The target is an OmdA domain-containing protein, and the sequence used here may be just one domain of it. The binding site is mostly loop, with a stretch near the N-terminus and a second loop bordered by a helix and some strand residues.

Target sequence: MASDALPTVEFTNARELRMWLEKHHTNSSGLWIRIFKKNAGIPSVTFEEVLDEGLCFGWSESMRRGYDKVSYLQRFTPRKSPGTQSARNLARAKALTDEGKMKPAGLSALGLK

Starting nanobody (VHH): QWQLVESGGGLVQAGGSLRLSCTASGFDFSSNMMGWYRQTAGNEREWVAFISPDGKTYYADSVKGRFTISRDNAKNTVYLQMNSLKPEDTAVYYCATRPYPILDRASWGQGTPVTVSS

In silico complex, binder last:
Amino acid sequence: MASDALPTVEFTNARELRMWLEKHHTNSSGLWIRIFKKNAGIPSVTFEEVLDEGLCFGWSESMRRGYDKVSYLQRFTPRKSPGTQSARNLARAKALTDEGKMKPAGLSALGLK
Amino acid sequence: QWQLVESGGGLVQAGGSLRLSCTASGFDFSSNMMGWYRQTAGNEREWVAFISPDGKTYYADSVKGRFTISRDNAKNTVYLQMNSLKPEDTAVYYCATRPYPILDRASWGQGTPVTVSS
Repeated sequence: MASDALPTVEFTNARELRMWLEKHHTNSSGLWIRIFKKNAGIPSVTFEEVLDEGLCFGWSESMRRGYDKVSYLQRFTPRKSPGTQSARNLARAKALTDEGKMKPAGLSALGLK
Repeated sequence: QWQLVESGGGLVQAGGSLRLSCTASGFDFSSNMMGWYRQTAGNEREWVAFISPDGKTYYADSVKGRFTISRDNAKNTVYLQMNSLKPEDTAVYYCATRPYPILDRASWGQGTPVTVSS
């Protein structure tokens, strides 16, 4: 199945996810991110950080699956359709732009330039 | 391109000890978080222990106080010292790194089987 074909990857923090996206955001069809819950006792990229990096690179989250008691899998793929973004996403994208984190691919995916 | 090779497993009686080793190649070992997972038949792989590049350690609740993870960056090797072993620790143990696709079957090594007899 398409979701079984995607690799599953763990990231310790947002920096590891960003380094992966810098290399792969234009040549990968997606991945499952294993996110450990706060109480798991192991460092992990957070869901909010995945959302932020998605805005930056034009990627989006979708399906979530349970995995075990301390972690879950988050499907994360290139955004396929441009579209209207929520006011929250647009405000977050502006903040990320001010921080110097937005990429051209993220702006294009939001219909900005 | 990168490889992880586990060793040190075997058969041991409850209360005994084993030391597992994992030698890594094909990536910058000293910059990566390294760790161990284990898997029993019919179950998901559970994380066991991880160690950061700077030596900070993390343990699953089920092994705290009994297992110790360490690394030797000069030898590209991570170790798992397993003491006070219980039958519940019986599993195939797999070495892992981050952030590569460590849960994909193609990314895993063979593992090293550990059997703890009662």

Numbering runs sequentially along each chain, without an antibody scheme. Every structure and binding outcome below comes from prediction, and none has been measured.

In the starting model, the binder's CDR3 lies along target residues T8 to T12, and binder Y37 and R98 both engage target E10. Binder M33, W47, F50 and Y58 gather around the target's G41–P43 loop. Each variant is built from and compared with the best design so far, called the reference. Replacements are always in the binder.

## Variant 1: P99→N and P101→I

In CDR3, P99 rests against target F11, while P101 grazes target P7, T8 and V9. Adding these replacements should make binding weaker. The model cannot place the variant reliably. Losing two prolines may loosen the loop, but their effects are not separated here.

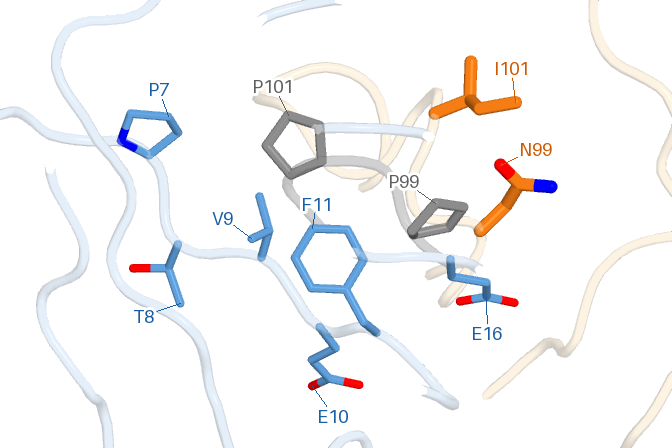
P99→N and P101→I near target P7 to F11 and E16, with old side chains gray, new ones orange and target residues blue. Only one of the repeated predictions is pictured each time, with dashes for its possible hydrogen bonds; the text goes by what most predictions agree on, which may be fewer bonds.

## Variant 2: Y58→R and D104→E

Y58 in CDR2 lies against target P43, and D104 in CDR3 has no lasting target contact. Predicted binding is impaired under this pair, and no dependable pose emerges. Aromatic rings pack well against proline, which makes the lost tyrosine the more obvious suspect.

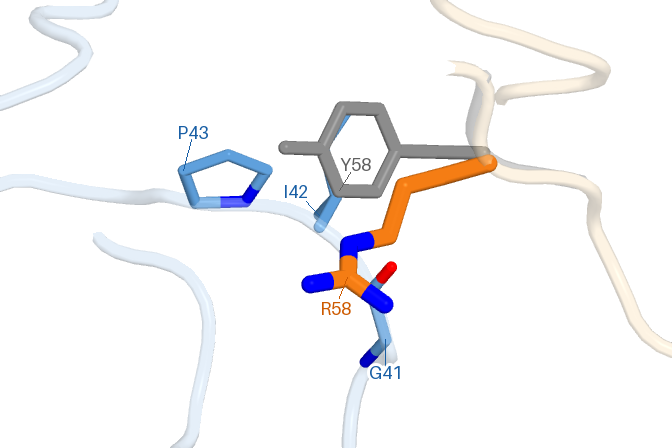
Y58→R overlaid on the reference pose beside target G41, I42 and P43.

## Variant 3: R98→T and D104→K

Unlike D104, R98 in CDR3 is heavily engaged. It forms a salt bridge with target E10, hydrogen-bonds to target T12 and the P43 backbone, and leans on target I42. The prediction is a worse binder. Its placement is uncertain, but threonine has neither the charge nor the reach to do all that arginine does.

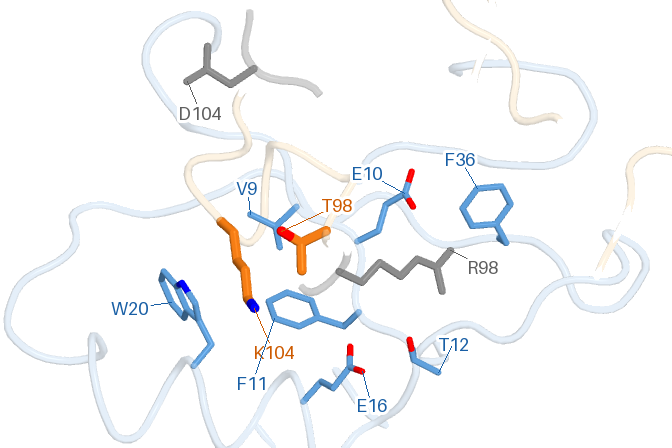
R98→T and D104→K overlaid on the reference pose, with target V9 to T12, E16 and F36.

## Variant 4: Y58→R

This time the ring against target P43 is replaced on its own. The modelled interaction loses strength against the reference, again with no clear binding mode. Y58→R is therefore harmful without D104→E, probably because a flexible, charged chain covers the proline poorly.

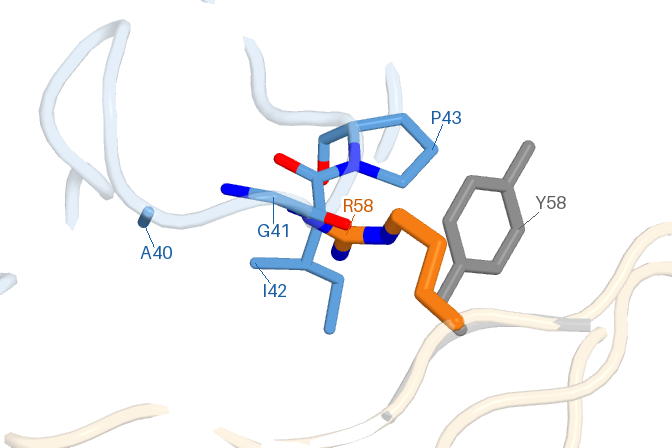
Y58→R superimposed on the reference pose near target A40 to P43.

## Variant 5: Y100→H and I102→R

In CDR3, Y100 only brushes target T8, V9 and E10, while I102 sits against target E10. Incorporating both replacements is expected to reduce affinity. Arginine near a glutamate looks attractive on paper, but there is no trustworthy pose to show a salt bridge or reveal which change hurts.

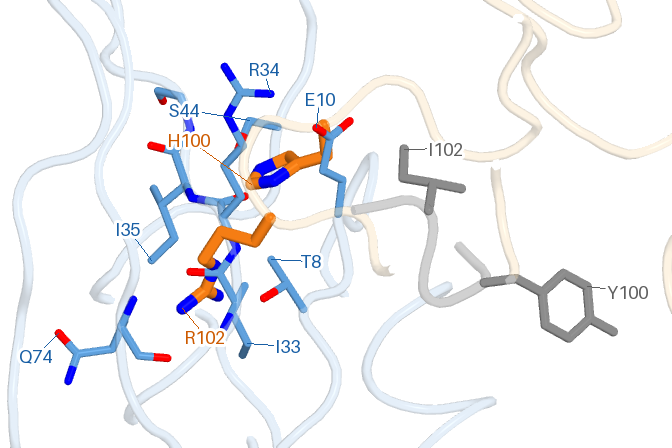
Y100→H and I102→R overlaid on the reference pose, with target T8, E10, R34 and F36.

## Variant 6: Y100→K

The tyrosine that skims target T8 to E10 now becomes lysine. This should make binding tighter, and the variant becomes the reference. K100 forms a backbone-to-backbone hydrogen bond with target E10, and binder I102 gains contact with target Y67. No new salt bridge appears, so the benefit may come from the loop seating better.

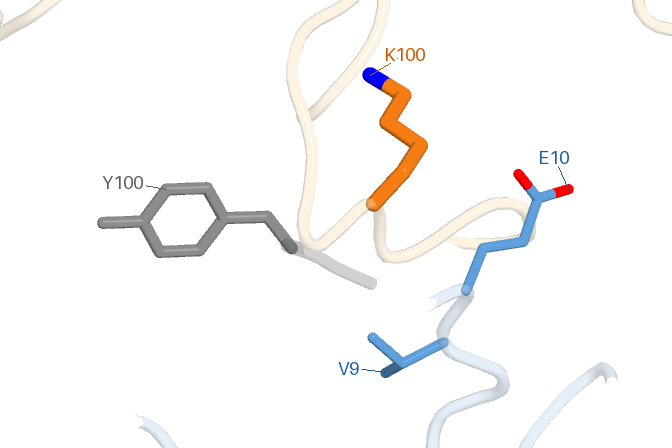
Y100→K beside target V9 and E10.

## Variant 7: R98→T and I102→V

R98 links target E10 and T12 to target I42 and P43. I102 shares a backbone hydrogen bond with target T8 and contacts target T8, E10, R34 and Y67. Predicted binding is severely impaired, and the binder's position is unresolved. Both variants carrying R98→T fare badly, which points to the lost arginine network, although neither isolates it.

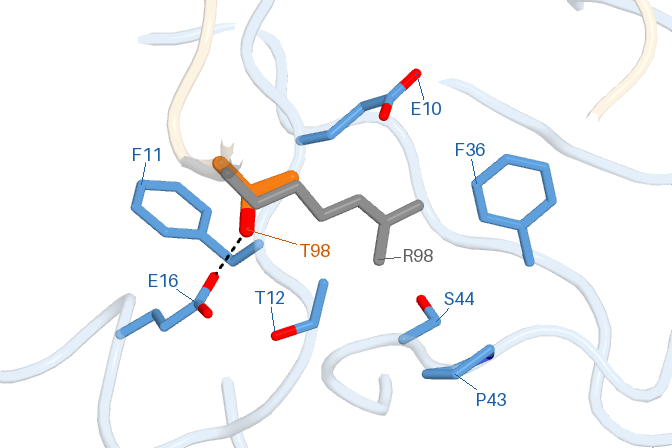
R98→T among target E10, F11, T12 and P43.

## Variant 8: F50→W and Y58→F

These CDR2 rings cover target I42 and P43, respectively. The pair gives a much worse predicted binder, with no convincing docked arrangement. Tryptophan may be too bulky beside target I42, whereas Y58→F removes only a hydroxyl.

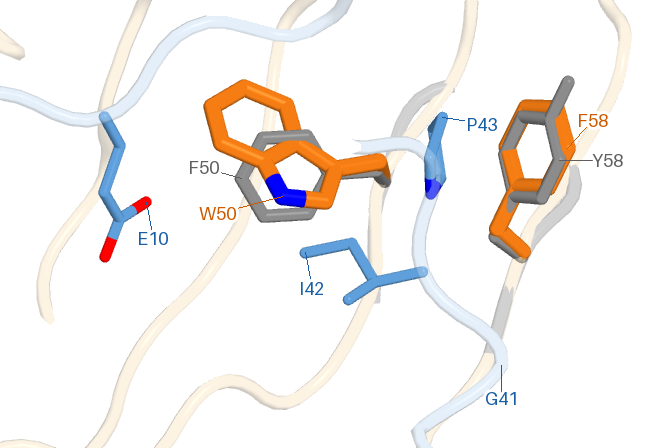
F50→W and Y58→F overlaid on the reference pose near target E10 and G41 to P43.

## Variant 9: P99→R and I102→L

In the reference, P99 touches target F11 and E16, and I102 sits among target T8, E10, R34 and Y67. The computed interaction loses a great deal of strength. R99 finds no steady partner, and L102 keeps most contacts but loses target Y67. Binder K100 also loses its backbone bond to target E10, and binder M33 leaves target T12. Such scattered losses suggest a shift in how the loop sits.

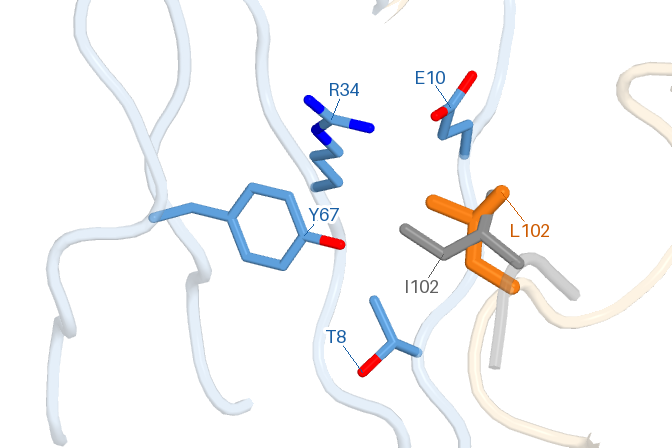
I102→L with target T8, E10, R34 and Y67.

## Variant 10: M33→L and Y58→E

M33 in CDR1 contacts target T12 and shares target P43 with binder Y58. Incorporating these replacements is predicted to reduce affinity sharply. The complex is too uncertain to read contacts from, but a charged residue at 58 again seems a poor substitute for a ring.

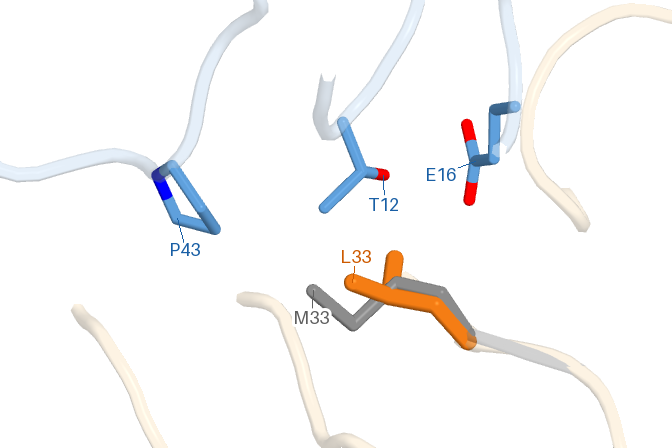
M33→L superimposed on the reference pose near target T12, E16 and P43.

## Variant 11: P101→L and L103→H

P101 lightly touches target T8 and V9, and L103, also in CDR3, rests on target T8. Together the replacements should tighten binding, and both are carried forward. L101 packs against target V9, while H103 keeps the T8 contact and hydrogen-bonds to target T8 and Y67. Binder I102 gives up its contact with that tyrosine. Either the added packing or the polar bonds could explain the gain.

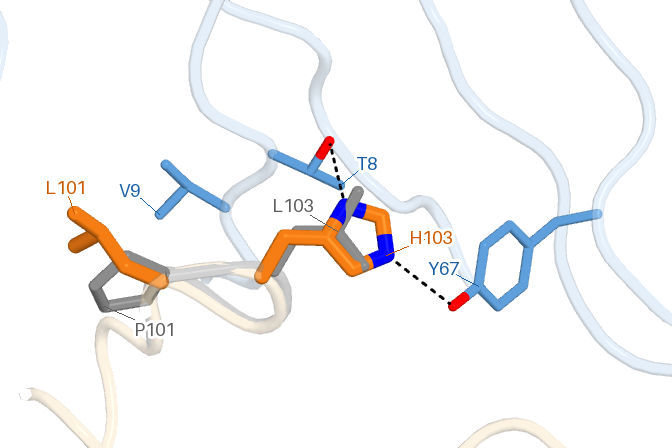
P101→L and L103→H beside target T8, V9 and Y67.

## Variant 12: P99→G

This removes the proline ring lying against target F11 and E16. Modelled binding is greatly impaired. G99 makes a backbone hydrogen bond with target E10, but three others disappear: binder R98 to target T12, binder K100 to target E10, and binder H103 to target T8. Proline probably both supplies packing and holds its neighbours in register, which flexible glycine cannot do.

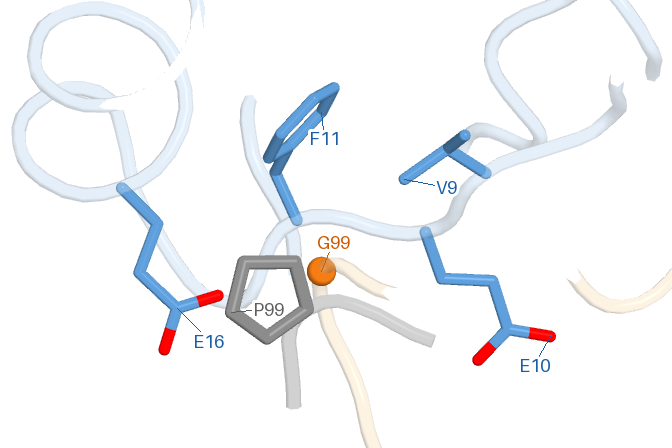
P99→G near target V9, E10, F11 and E16.

## Variant 13: Y58→R and L101→F

Y58 covers target P43, and L101 contacts target V9. The result is a far worse predicted binder that cannot be positioned reliably. Y58→R was harmful alone, so this says little about phenylalanine at 101.

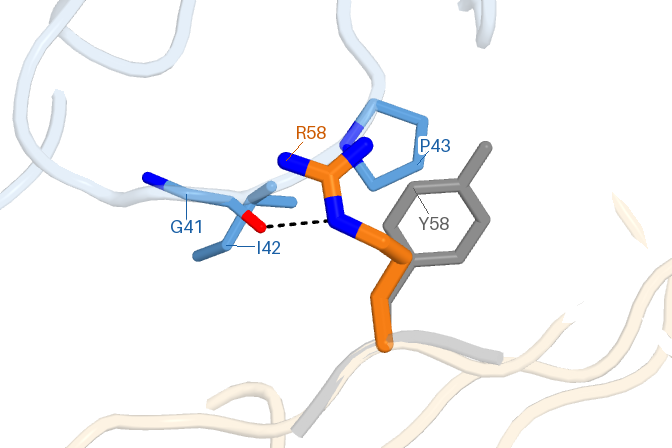
Y58→R next to target G41, I42 and P43.

## Variant 14: F50→Y and P99→E

F50 presses on target I42, and P99 on target F11 and E16. The predicted interaction is much weaker than the reference's, and its geometry is unclear. A hydroxyl may be unwelcome at the hydrophobic contact, while E99 both removes the proline and brings negative charge near target E16. Either could be responsible.

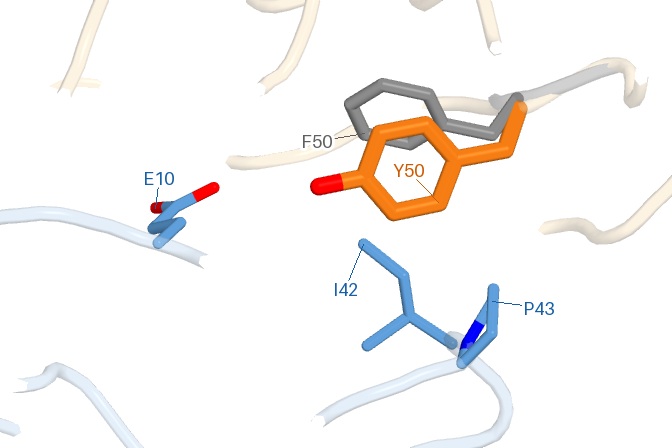
F50→Y overlaid on the reference pose with target E10, I42 and P43.

## Variant 15: L101→S

The leucine against target V9 gives way to a small polar residue. This is expected to leave affinity about the same, and the reference stays. S101 only skims target P7, T8 and V9, so leucine's packing there seems to contribute little.

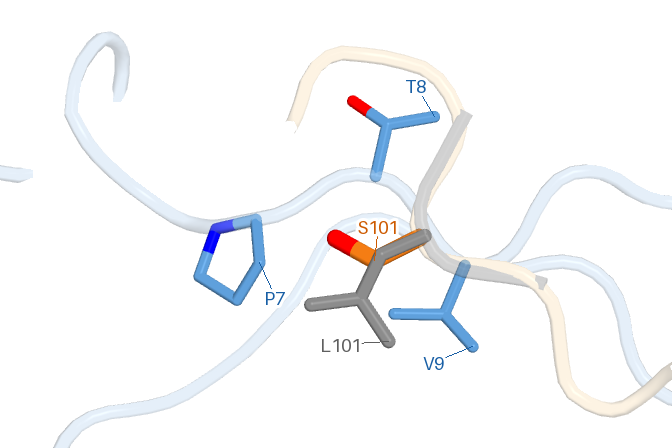
L101→S beside target P7, T8 and V9.

## Variant 16: N32→K and L101→V

N32 in CDR1 has no persistent target contact, while L101 meets target V9. Adding this pair should make binding tighter, and it becomes the reference. K32 also lacks a steady partner and V101 merely grazes target P7 to V9, though binder H103 now packs against target Y67. The contacts do not clearly explain the gain or assign it to either replacement.

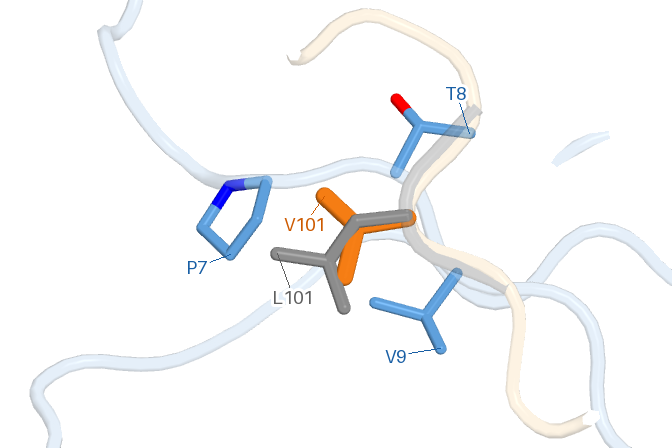
L101→V near target P7, T8 and V9.

## Variant 17: R98→Y and V101→L

R98 still bonds to target E10, T12 and the P43 backbone, while V101 sits loosely by target P7 to V9. Computed binding is badly impaired, with no credible pose. Leucine at 101 served in an earlier reference, so the likelier cause is tyrosine's inability to reproduce arginine's salt bridge and multiple hydrogen bonds.

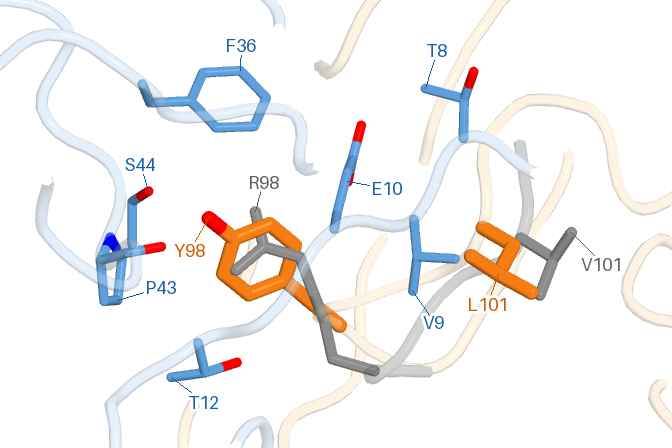
R98→Y and V101→L overlaid on the reference pose, with target T8 to E10, T12 and P43.

## Variant 18: M33→L and V101→Q

Here M33 contacts target P43, and V101 brushes target P7 to V9. The prediction is essentially no change in binding, so neither replacement is kept. L33 retains target P43 and Q101 reaches target P7, while binder W47 and R98 lose their packing with target G41 and I42, respectively. Leucine's apparent tolerance at 33 points toward Y58→E as the problem in variant 10.

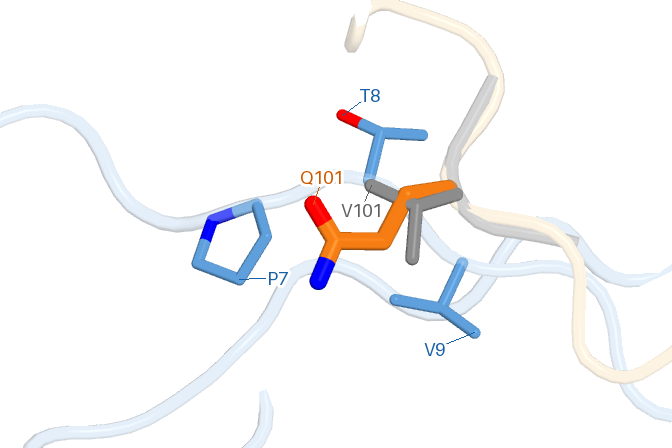
V101→Q alongside target P7, T8 and V9.

## Variant 19: Y58→F and H103→L

Y58 lies on target P43, while H103 touches target T8 and Y67 and hydrogen-bonds to the latter. The modelled interaction gains strength over the reference, and both replacements are kept. F58 still covers target P43, and L103 contacts only target T8. Neither the hydroxyl at 58 nor histidine's hydrogen bond appears essential, though the contacts do not explain the improvement. F50→W now looks the likelier culprit in variant 8.

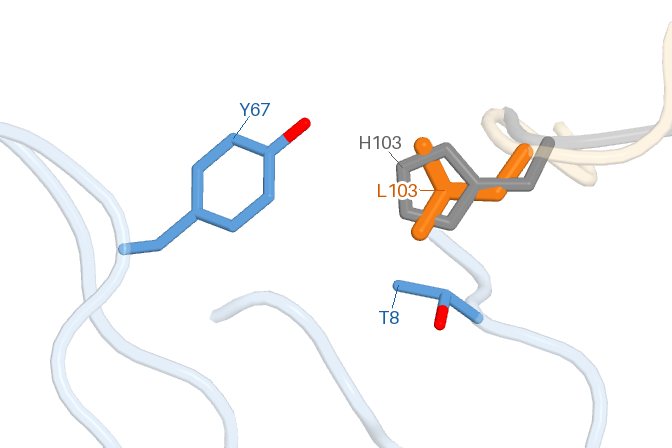
H103→L with target T8 and Y67.

## What the target wants from a binder

Variant 19 is the best design overall and is predicted to bind far better than the start. It carries N32→K, Y58→F, Y100→K and P101→V, with position 103 back at its original leucine.

Final sequence: QWQLVESGGGLVQAGGSLRLSCTASGFDFSSKMMGWYRQTAGNEREWVAFISPDGKTFYADSVKGRFTISRDNAKNTVYLQMNSLKPEDTAVYYCATRPKVILDRASWGQGTPVTVSS

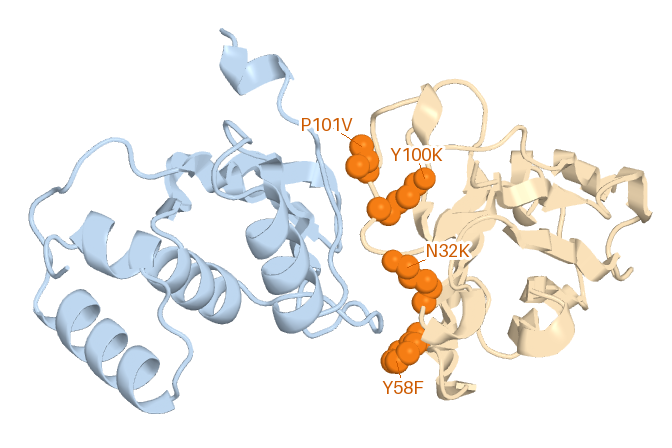
The final complex, with the target pale blue, the binder pale orange and side chains that differ from the start as orange spheres.

The predictions favor a binder that holds both target loops. At the centre, arginine at 98 pairs with target E10 and reaches the target P43 backbone, with binder Y37 adding a hydrogen bond to the same glutamate. Proline at 99 covers target F11 and E16 and probably shapes CDR3. Lysine is preferred over tyrosine at 100, where it joins binder I102 in making backbone bonds, to target E10 and T8 respectively.

Against the target's G41–P43 loop, the models favor a hydrophobic surface made of tryptophan at 47, phenylalanine at 50 and 58, and methionine or perhaps leucine at 33. Position 101 accepts several side chains, and either leucine or histidine at 103 can cover target T8. Binder K32 is present in the best design, but its own contribution is unknown.

The clearest changes to avoid are arginine at 58 and glycine at 99, each predicted to weaken binding alone. The paired variants also argue against replacing R98, putting other residues at 99, placing glutamate at 58 or enlarging the ring at 50.